Scientist: The target is a stress-response A/B barrel domain-containing protein from Micrococcales, and the binder is a nanobody.

Target sequence: MSLRHIVLWRLDADDADTRALHAEELRTRLEGLQDVIPEIDSIQVGPNVAFPGANWDVALVSEFADAEALERYIVHPAHQEVVEFVRSVTKDRAAIDVPL

Starting nanobody: EVQLVESGGGLVQPGGSLRLSCAASGRIDLVNAMAWYRQAPGKGRELVAGITRDGSTVYADSVKGRFTISRDNAKNTLYLQMNSLRPEDTAVYYCAAALLPQGTNPDKWNWDMHYWGQGTLVTVSS

The predicted pose of the binder on its target:
Amino acid sequence: MSLRHIVLWRLDADDADTRALHAEELRTRLEGLQDVIPEIDSIQVGPNVAFPGANWDVALVSEFADAEALERYIVHPAHQEVVEFVRSVTKDRAAIDVPL
Amino acid sequence: EVQLVESGGGLVQPGGSLRLSCAASGRIDLVNAMAWYRQAPGKGRELVAGITRDGSTVYADSVKGRFTISRDNAKNTLYLQMNSLRPEDTAVYYCAAALLPQGTNPDKWNWDMHYWGQGTLVTVSS
Repeated sequence: MSLRHIVLWRLDADDADTRALHAEELRTRLEGLQDVIPEIDSIQVGPNVAFPGANWDVALVSEFADAEALERYIVHPAHQEVVEFVRSVTKDRAAIDVPL
Repeated sequence: EVQLVESGGGLVQPGGSLRLSCAASGRIDLVNAMAWYRQAPGKGRELVAGITRDGSTVYADSVKGRFTISRDNAKNTLYLQMNSLRPEDTAVYYCAAALLPQGTNPDKWNWDMHYWGQGTLVTVSS
């Protein structure tokens, strides 16, 4: 069953310029995985643009053919490398996987 | 998919010892870290101990020196040896497995625990 993988993050940095830089680098690194991980059917990453302070800071929305494809994405070496960066610039995470 | 089944919980007196086991099956080749968590009544789940594929371990401050995490790769089994048990160790203990490597920051281990067992109850009481 096809699924949509959604992740939200809160950024760790306090100043606006660093937060914007980290959000853009999250976008670039995560979206770039589509070039090397064939299991990714779609992936989009972007910063929050409404209700700052109330909403989370960055969102990932992605799609996979099934749970096995998602598992292969998670363990892929390219994804693991990006996760090291993600953990270095974020302080909180939430995730959900929903059927398409 | 990974299945985790805990065993070894029970009633024990303060100062006693208990060993928990967690049998893992399924796609265990995908697992990069395993951990024990516990949840006392009315509290959130907390990391007790974790072990990575390379053998590195982390422990909660409250259990250091008393608890030891280990694994037997031939049996695909995770263990928690609990010594010098105290009443505050009373909780349901859960085995968990992560598909991603884990660092030394125990606060971020919760982010990546994709598989969980059913839990086993440990009661430390006179």

Where is the site?

Colleague: It spans a helical surface, where hydrophobic Ile74, Val75 and Val83 lie among charged and polar residues, and continues through Thr90 into a strand. Numbering is sequential along each chain, with no antibody scheme. Every residue we discuss from Glu71 to Arg93 is the target's, and every mutation is the nanobody's. Structures and outcomes alike come from computation, with nothing measured. Each mutant is compared with the parent, the best design so far.

Scientist: Does Trp111Tyr/Tyr115His strengthen the nanobody's hold on the target?

Colleague: No, predicted binding gets much weaker. In CDR3, Trp111 lies against Arg87 and the stretch from Thr90 to Arg93, while Tyr115 hydrogen-bonds to Glu71. Smaller rings may cover less surface and reach less far, but the mutant cannot be placed reliably.

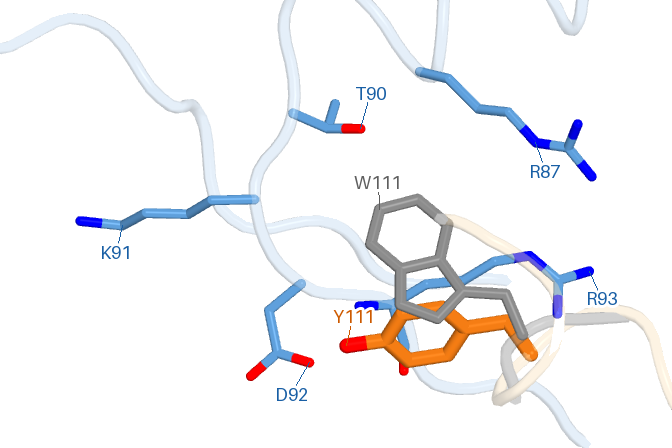
Trp111Tyr overlaid on the parent's pose, with the old side chain gray, the new one orange, and target Arg87 and Thr90 to Arg93 blue. In every panel, a dashed line is a polar contact in that particular model; the text follows the consensus of the predictions, so the two can differ.

Scientist: Will Leu30Met/Leu100Glu/Tyr115Arg let it engage more strongly?

Colleague: No, less strongly, by prediction. Leu30 in CDR1 touches Val75, and Leu100 in CDR3 sits against Ile74, His79 and Val83. Burying a charge there could be costly, though the new contacts are uncertain and three mutations share the result.

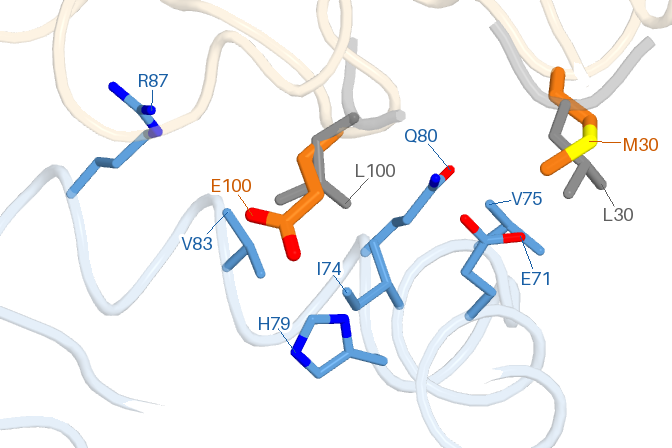
Leu100Glu and Leu30Met with target Ile74, Val75, His79 and Val83.

Scientist: What is the expected outcome of Asp112Asn/Tyr115Asn?

Colleague: Binding is likely much impaired relative to the parent. Asp112 in CDR3 forms a salt bridge with Arg87. Asparagine removes that charge and, at position 115, may be too short to reach Glu71. No dependable structure confirms either idea.

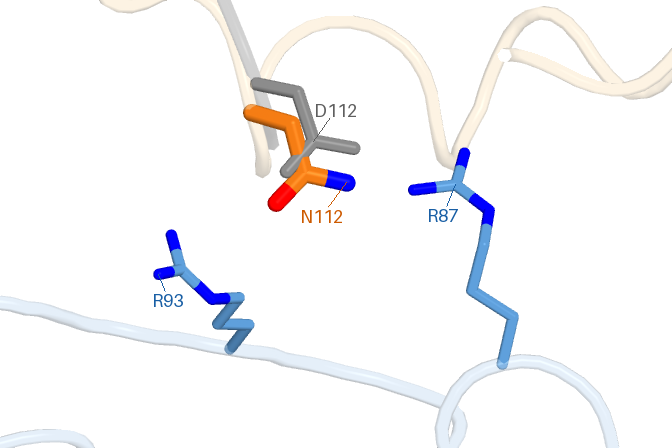
Asp112Asn with target Arg87 and Arg93.

Scientist: Does Leu30Asn/Leu99Ile/Trp111His tighten the hold?

Colleague: No, modelled binding gets far weaker. Leu99 in CDR3 rests on Ile74 and Val75, sharing the latter with Leu30. The mutant's placement is unclear, but it plausibly disturbs both this hydrophobic patch and the tryptophan's broad contact.

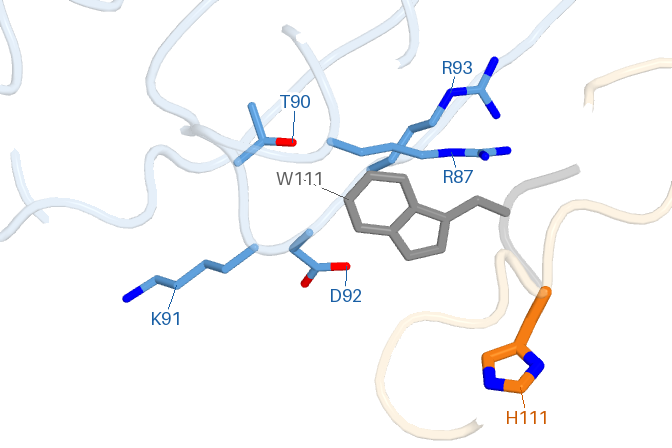
Trp111His overlaid on the parent's pose, with target Arg87 and Thr90 to Arg93.

Scientist: Will Leu99Gln/Lys108Trp make it engage more strongly?

Colleague: No, far less strongly in the prediction, with no settled pose. Lys108 in CDR3 hydrogen-bonds to the backbone of Arg87 and Thr90. A rigid indole probably cannot imitate that flexible donor, while glutamine brings polarity to Leu99's hydrophobic partners.

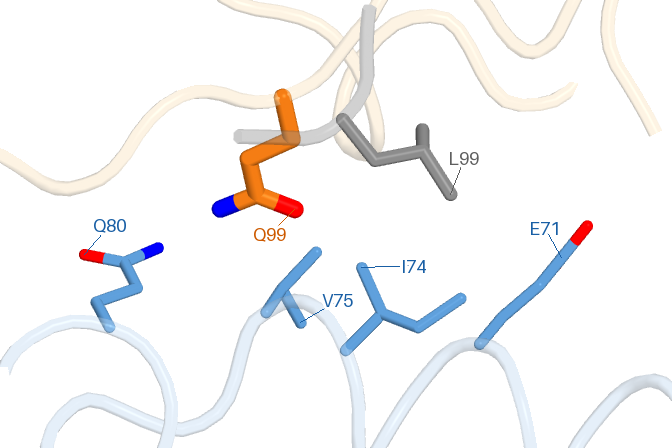
Leu99Gln overlaid on the parent's pose, with target Ile74 and Val75.

Scientist: What should we expect from Thr52Asn/Leu100Tyr/Asn105Asp?

Colleague: Likely impaired binding. Neither Thr52 in CDR2 nor Asn105 in CDR3 consistently touches the target, so suspicion falls on fitting tyrosine into Leu100's place. The pose is uncertain, however, and indirect effects remain possible.

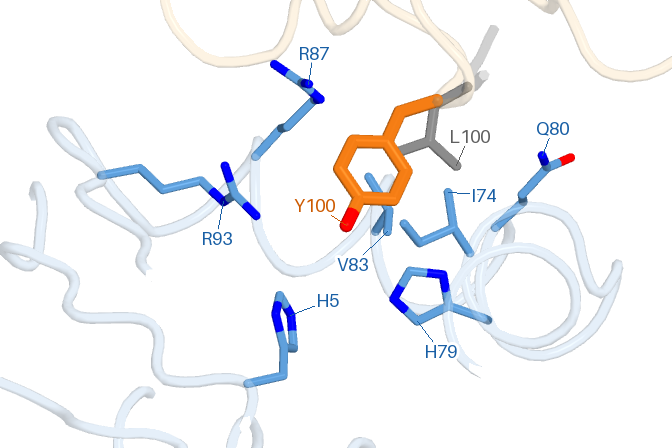
Leu100Tyr with target Ile74, His79 and Val83.

Scientist: Does Leu99Lys/Lys108Tyr/Tyr115Arg strengthen binding?

Colleague: No, it is predicted to get much weaker. Lysine brings charge to a hydrophobic contact, and the side chains bonding to Glu71 and the target backbone are both replaced. Without a trustworthy pose, any of these could be responsible.

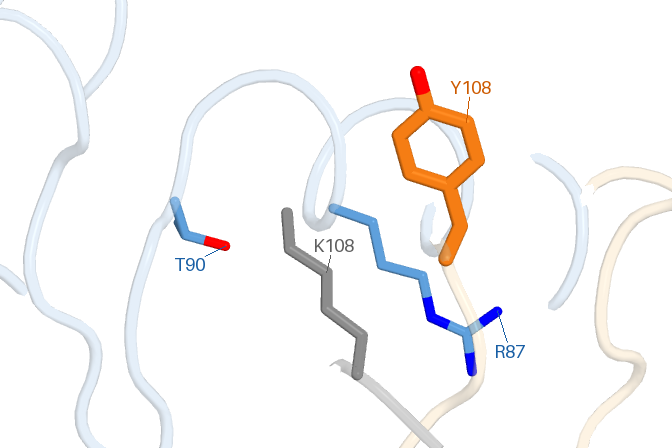
Lys108Tyr overlaid on the parent's pose, with target Arg87 and Thr90.

Scientist: Will Leu30Thr/Leu100Asn/Tyr115Phe give stronger engagement?

Colleague: No, computed engagement is far weaker. Two leucines facing hydrophobic residues become smaller and polar, and phenylalanine lacks the hydroxyl Tyr115 can offer Glu71. Both packing and hydrogen bonding may suffer, though the new arrangement is unresolved.

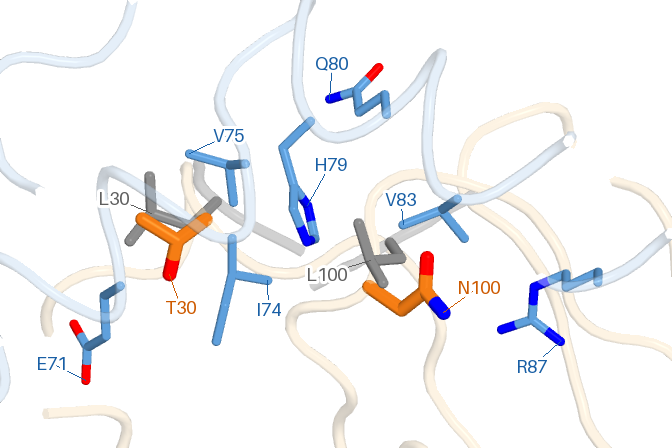
Leu100Asn and Leu30Thr with target Ile74, Val75, His79 and Val83.

Scientist: How is Leu100Phe alone expected to compare with the parent?

Colleague: Binding is likely impaired. Phenylalanine keeps the hydrophobic character, which suggests that shape also matters beside Ile74, His79 and Val83. A flat, larger ring may fit poorly, although its position is uncertain.

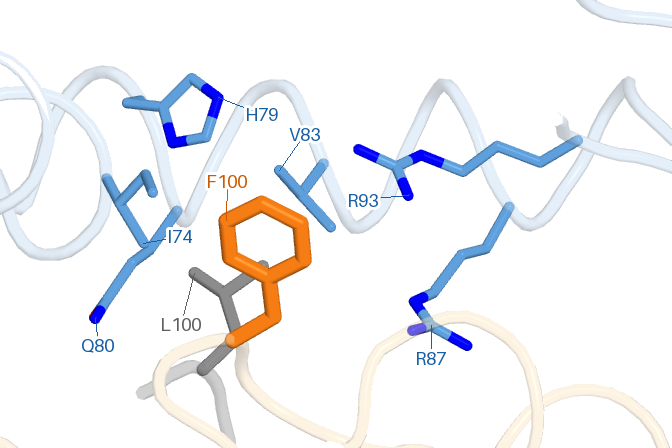
Leu100Phe with target Ile74, His79 and Val83.

Scientist: Does Gln102Glu strengthen the hold?

Colleague: No, predicted binding gets much weaker. Gln102 in CDR3 only grazes Arg87, and an acid near that arginine might seem attractive. Yet the mutant has no reliable pose, and the contacts do not explain the loss.

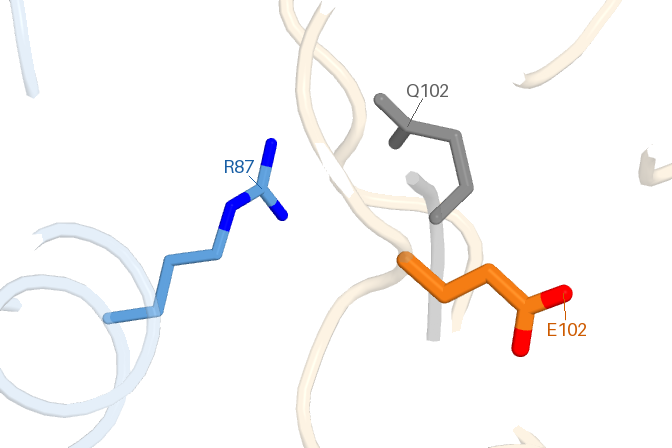
Gln102Glu with target Arg87.

Scientist: Will Leu100Trp/Trp111Tyr let it engage more strongly?

Colleague: No, much less strongly, as modelled. The side chain facing Ile74 and Val83 grows, while the one along the target strand shrinks. Crowding and lost coverage are both plausible, but no clear structure emerges to distinguish them.

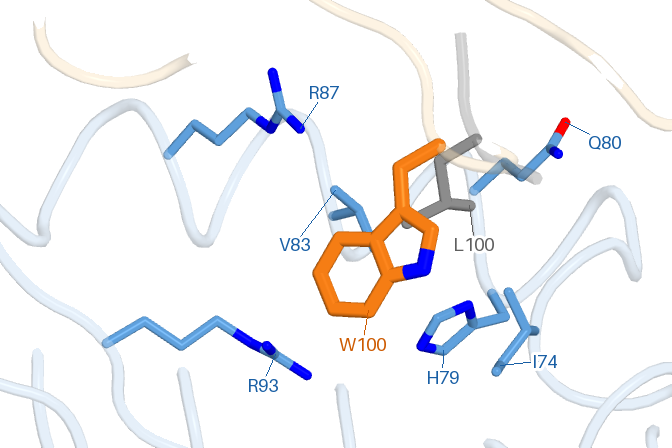
Leu100Trp with target Ile74, His79 and Val83.

Scientist: What is the expected result of Leu99Val?

Colleague: Likely impaired binding relative to the parent. Valine is shorter and branches nearer the backbone, so it may not reach Ile74 and Val75 as leucine does. That is inferred from the parent, since the mutant's contacts are uncertain.

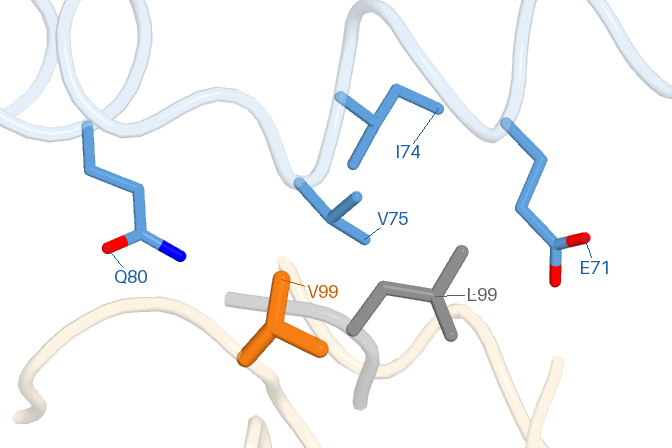
Leu99Val with target Ile74 and Val75.

Scientist: Does Pro101Thr/Gly103Trp improve the grip?

Colleague: No, computed binding gets weaker. In CDR3, Pro101 rests against Gln80 and its backbone hydrogen-bonds to Arg87, which Gly103 just brushes. Replacing proline and glycine together could reshape the loop, but the mutant cannot be positioned with confidence.

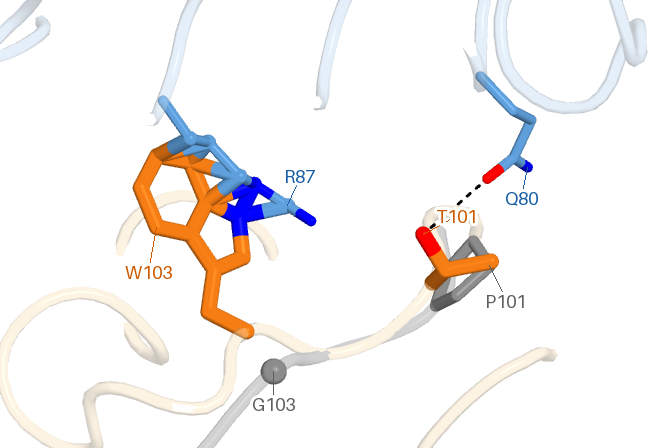
Pro101Thr and Gly103Trp with target Gln80 and Arg87.

Scientist: Will Leu30Ile/Leu100Ile/Pro101Arg let it engage more strongly?

Colleague: Yes, far more strongly by prediction, and this becomes the parent. Arg101 forms salt bridges with Glu81 and Glu84, keeps the packing against Gln80, and makes its backbone hydrogen bond to Gln80 instead of Arg87. Ile100 retains Ile74 and Val83 but leaves His79, while Ile30 trades Val75 for Glu71.

Elsewhere, Leu99 gains a backbone hydrogen bond to Gln80, and Lys108 gains packing and a backbone hydrogen bond with Arg87. Pairing arginine with the helix's acids is an appealing explanation, but no mutant isolates it.

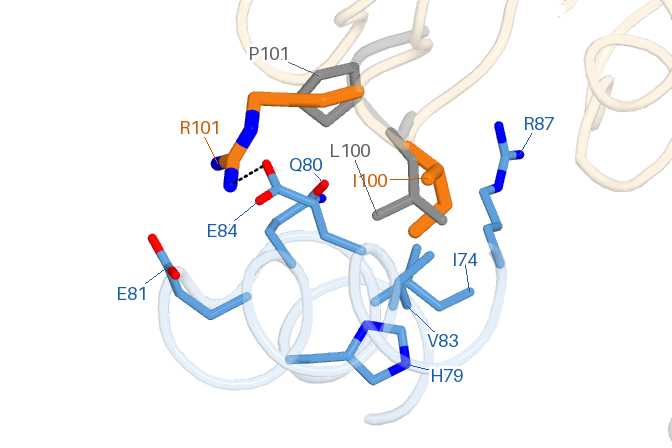
Leu100Ile and Pro101Arg with target Ile74, Gln80, Glu81, Val83 and Glu84.

Scientist: What is expected of Ile30His against this parent?

Colleague: Likely improved binding, so it is carried forward. Isoleucine only leans on Glu71. Histidine keeps that contact, adds a hydrogen bond to it and reaches Val75. A polar ring seems to suit this border between charged and hydrophobic surface.

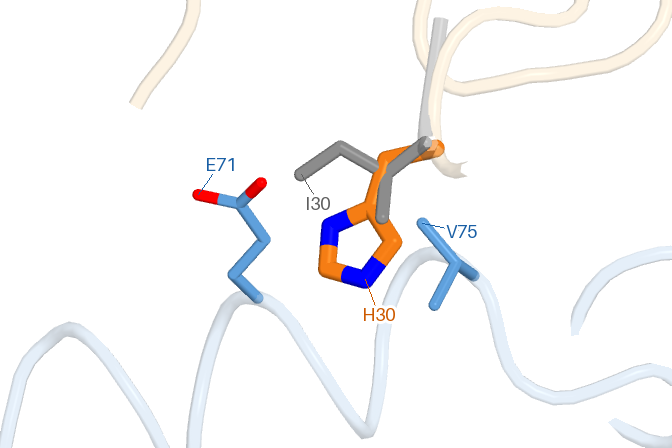
Ile30His with target Glu71 and Val75.

Scientist: Does His30Phe/Ala98Ser strengthen the hold?

Colleague: Yes, it strengthens predicted binding, and both mutations are kept. Phe30 loses the hydrogen bond but still covers Glu71 and Val75, and the backbone of nanobody framework residue Glu1 regains a hydrogen bond to Glu71. Ring packing may matter more than histidine's polarity. Position 98 in CDR3 makes no lasting contact before or after, though serine could contribute indirectly.

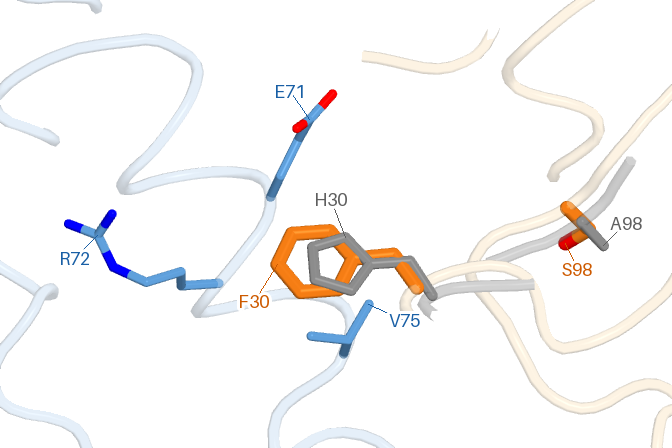
His30Phe and Ala98Ser with target Glu71, Arg72 and Val75.

Scientist: Will Leu99Thr make it engage more strongly?

Colleague: No, far less strongly in the model. Leu99 now lies against Glu71, Ile74 and Val75. Threonine keeps only Val75 and the backbone bond to Gln80, and Phe30 loses its contact with Glu71. As with valine earlier, a short, branched side chain seems unable to fill the space.

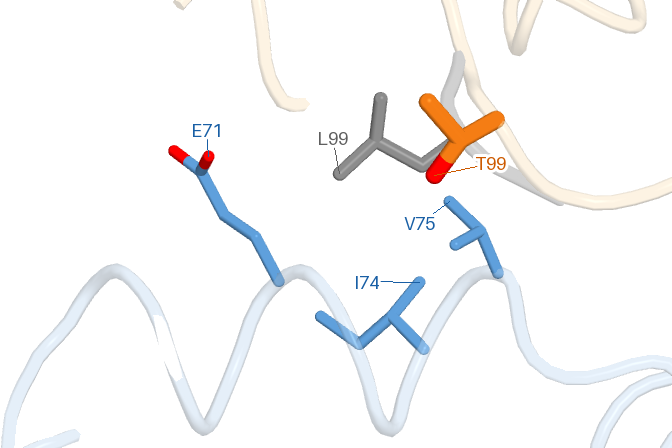
Leu99Thr with target Glu71, Ile74 and Val75.

Scientist: What is the expected outcome of Arg101Glu/Tyr115Met?

Colleague: Binding is likely much impaired. Glu101 keeps the backbone bond to Gln80 but loses the packing there and the salt bridge to Glu84, which may now repel it. Met115 has no stable contact, so Glu71 loses the tyrosine's hydrogen bond, along with its contacts to nanobody Glu1 and Phe30. Either mutation could dominate.

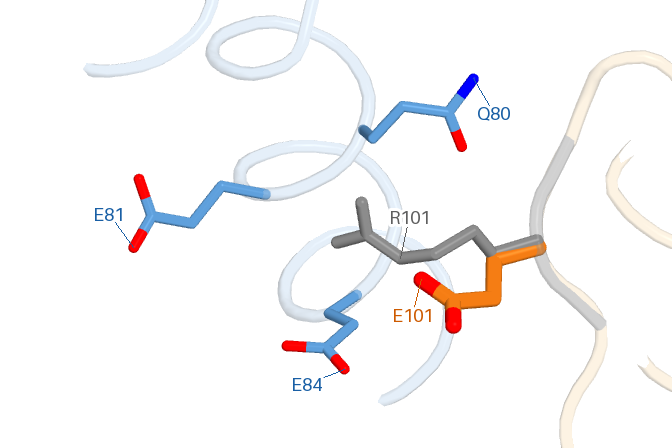
Arg101Glu with target Gln80, Glu81 and Glu84.

Scientist: Which design is best overall?

Colleague: The one carrying Leu30Phe/Ala98Ser/Leu100Ile/Pro101Arg. It is predicted to bind far better than the start, with a confidently modelled interface.

Final sequence: EVQLVESGGGLVQPGGSLRLSCAASGRIDFVNAMAWYRQAPGKGRELVAGITRDGSTVYADSVKGRFTISRDNAKNTLYLQMNSLRPEDTAVYYCAASLIRQGTNPDKWNWDMHYWGQGTLVTVSS

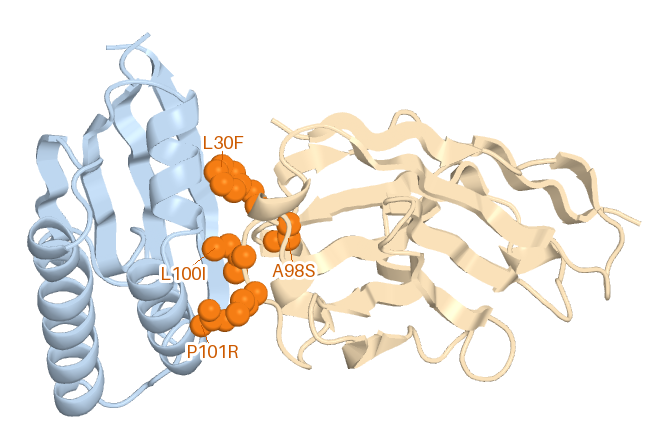
The final complex, with the target pale blue, the nanobody pale orange and side chains that differ from the start as orange spheres.

Scientist: So what does this target want from a binder?

Colleague: The predictions favor closely fitted hydrophobic contacts surrounded by complementary polar ones, mostly from CDR3. On the nanobody, that means leucine at 99 over Ile74 and Val75, an aliphatic residue such as isoleucine at 100 against Ile74 and Val83, and an aromatic ring at 30 over Glu71 and Val75.

Around these, they favor Arg101 facing Glu84, Asp112 pairing with Arg87 and Arg93, and Trp111 spread along the strand. Tyr115 hydrogen-bonds to Glu71, Gln102 to Arg87, and Lys108 to the target backbone. Support for positions 101, 108, 111, 112 and 115 comes from contacts and combined mutations, so their individual weights are uncertain.

Single mutations argue against short, branched residues at 99, phenylalanine at 100 and glutamate at 102. More tentatively, the combinations disfavor polar or charged replacements at 99 and 100, smaller rings at 111 and an acid at 101.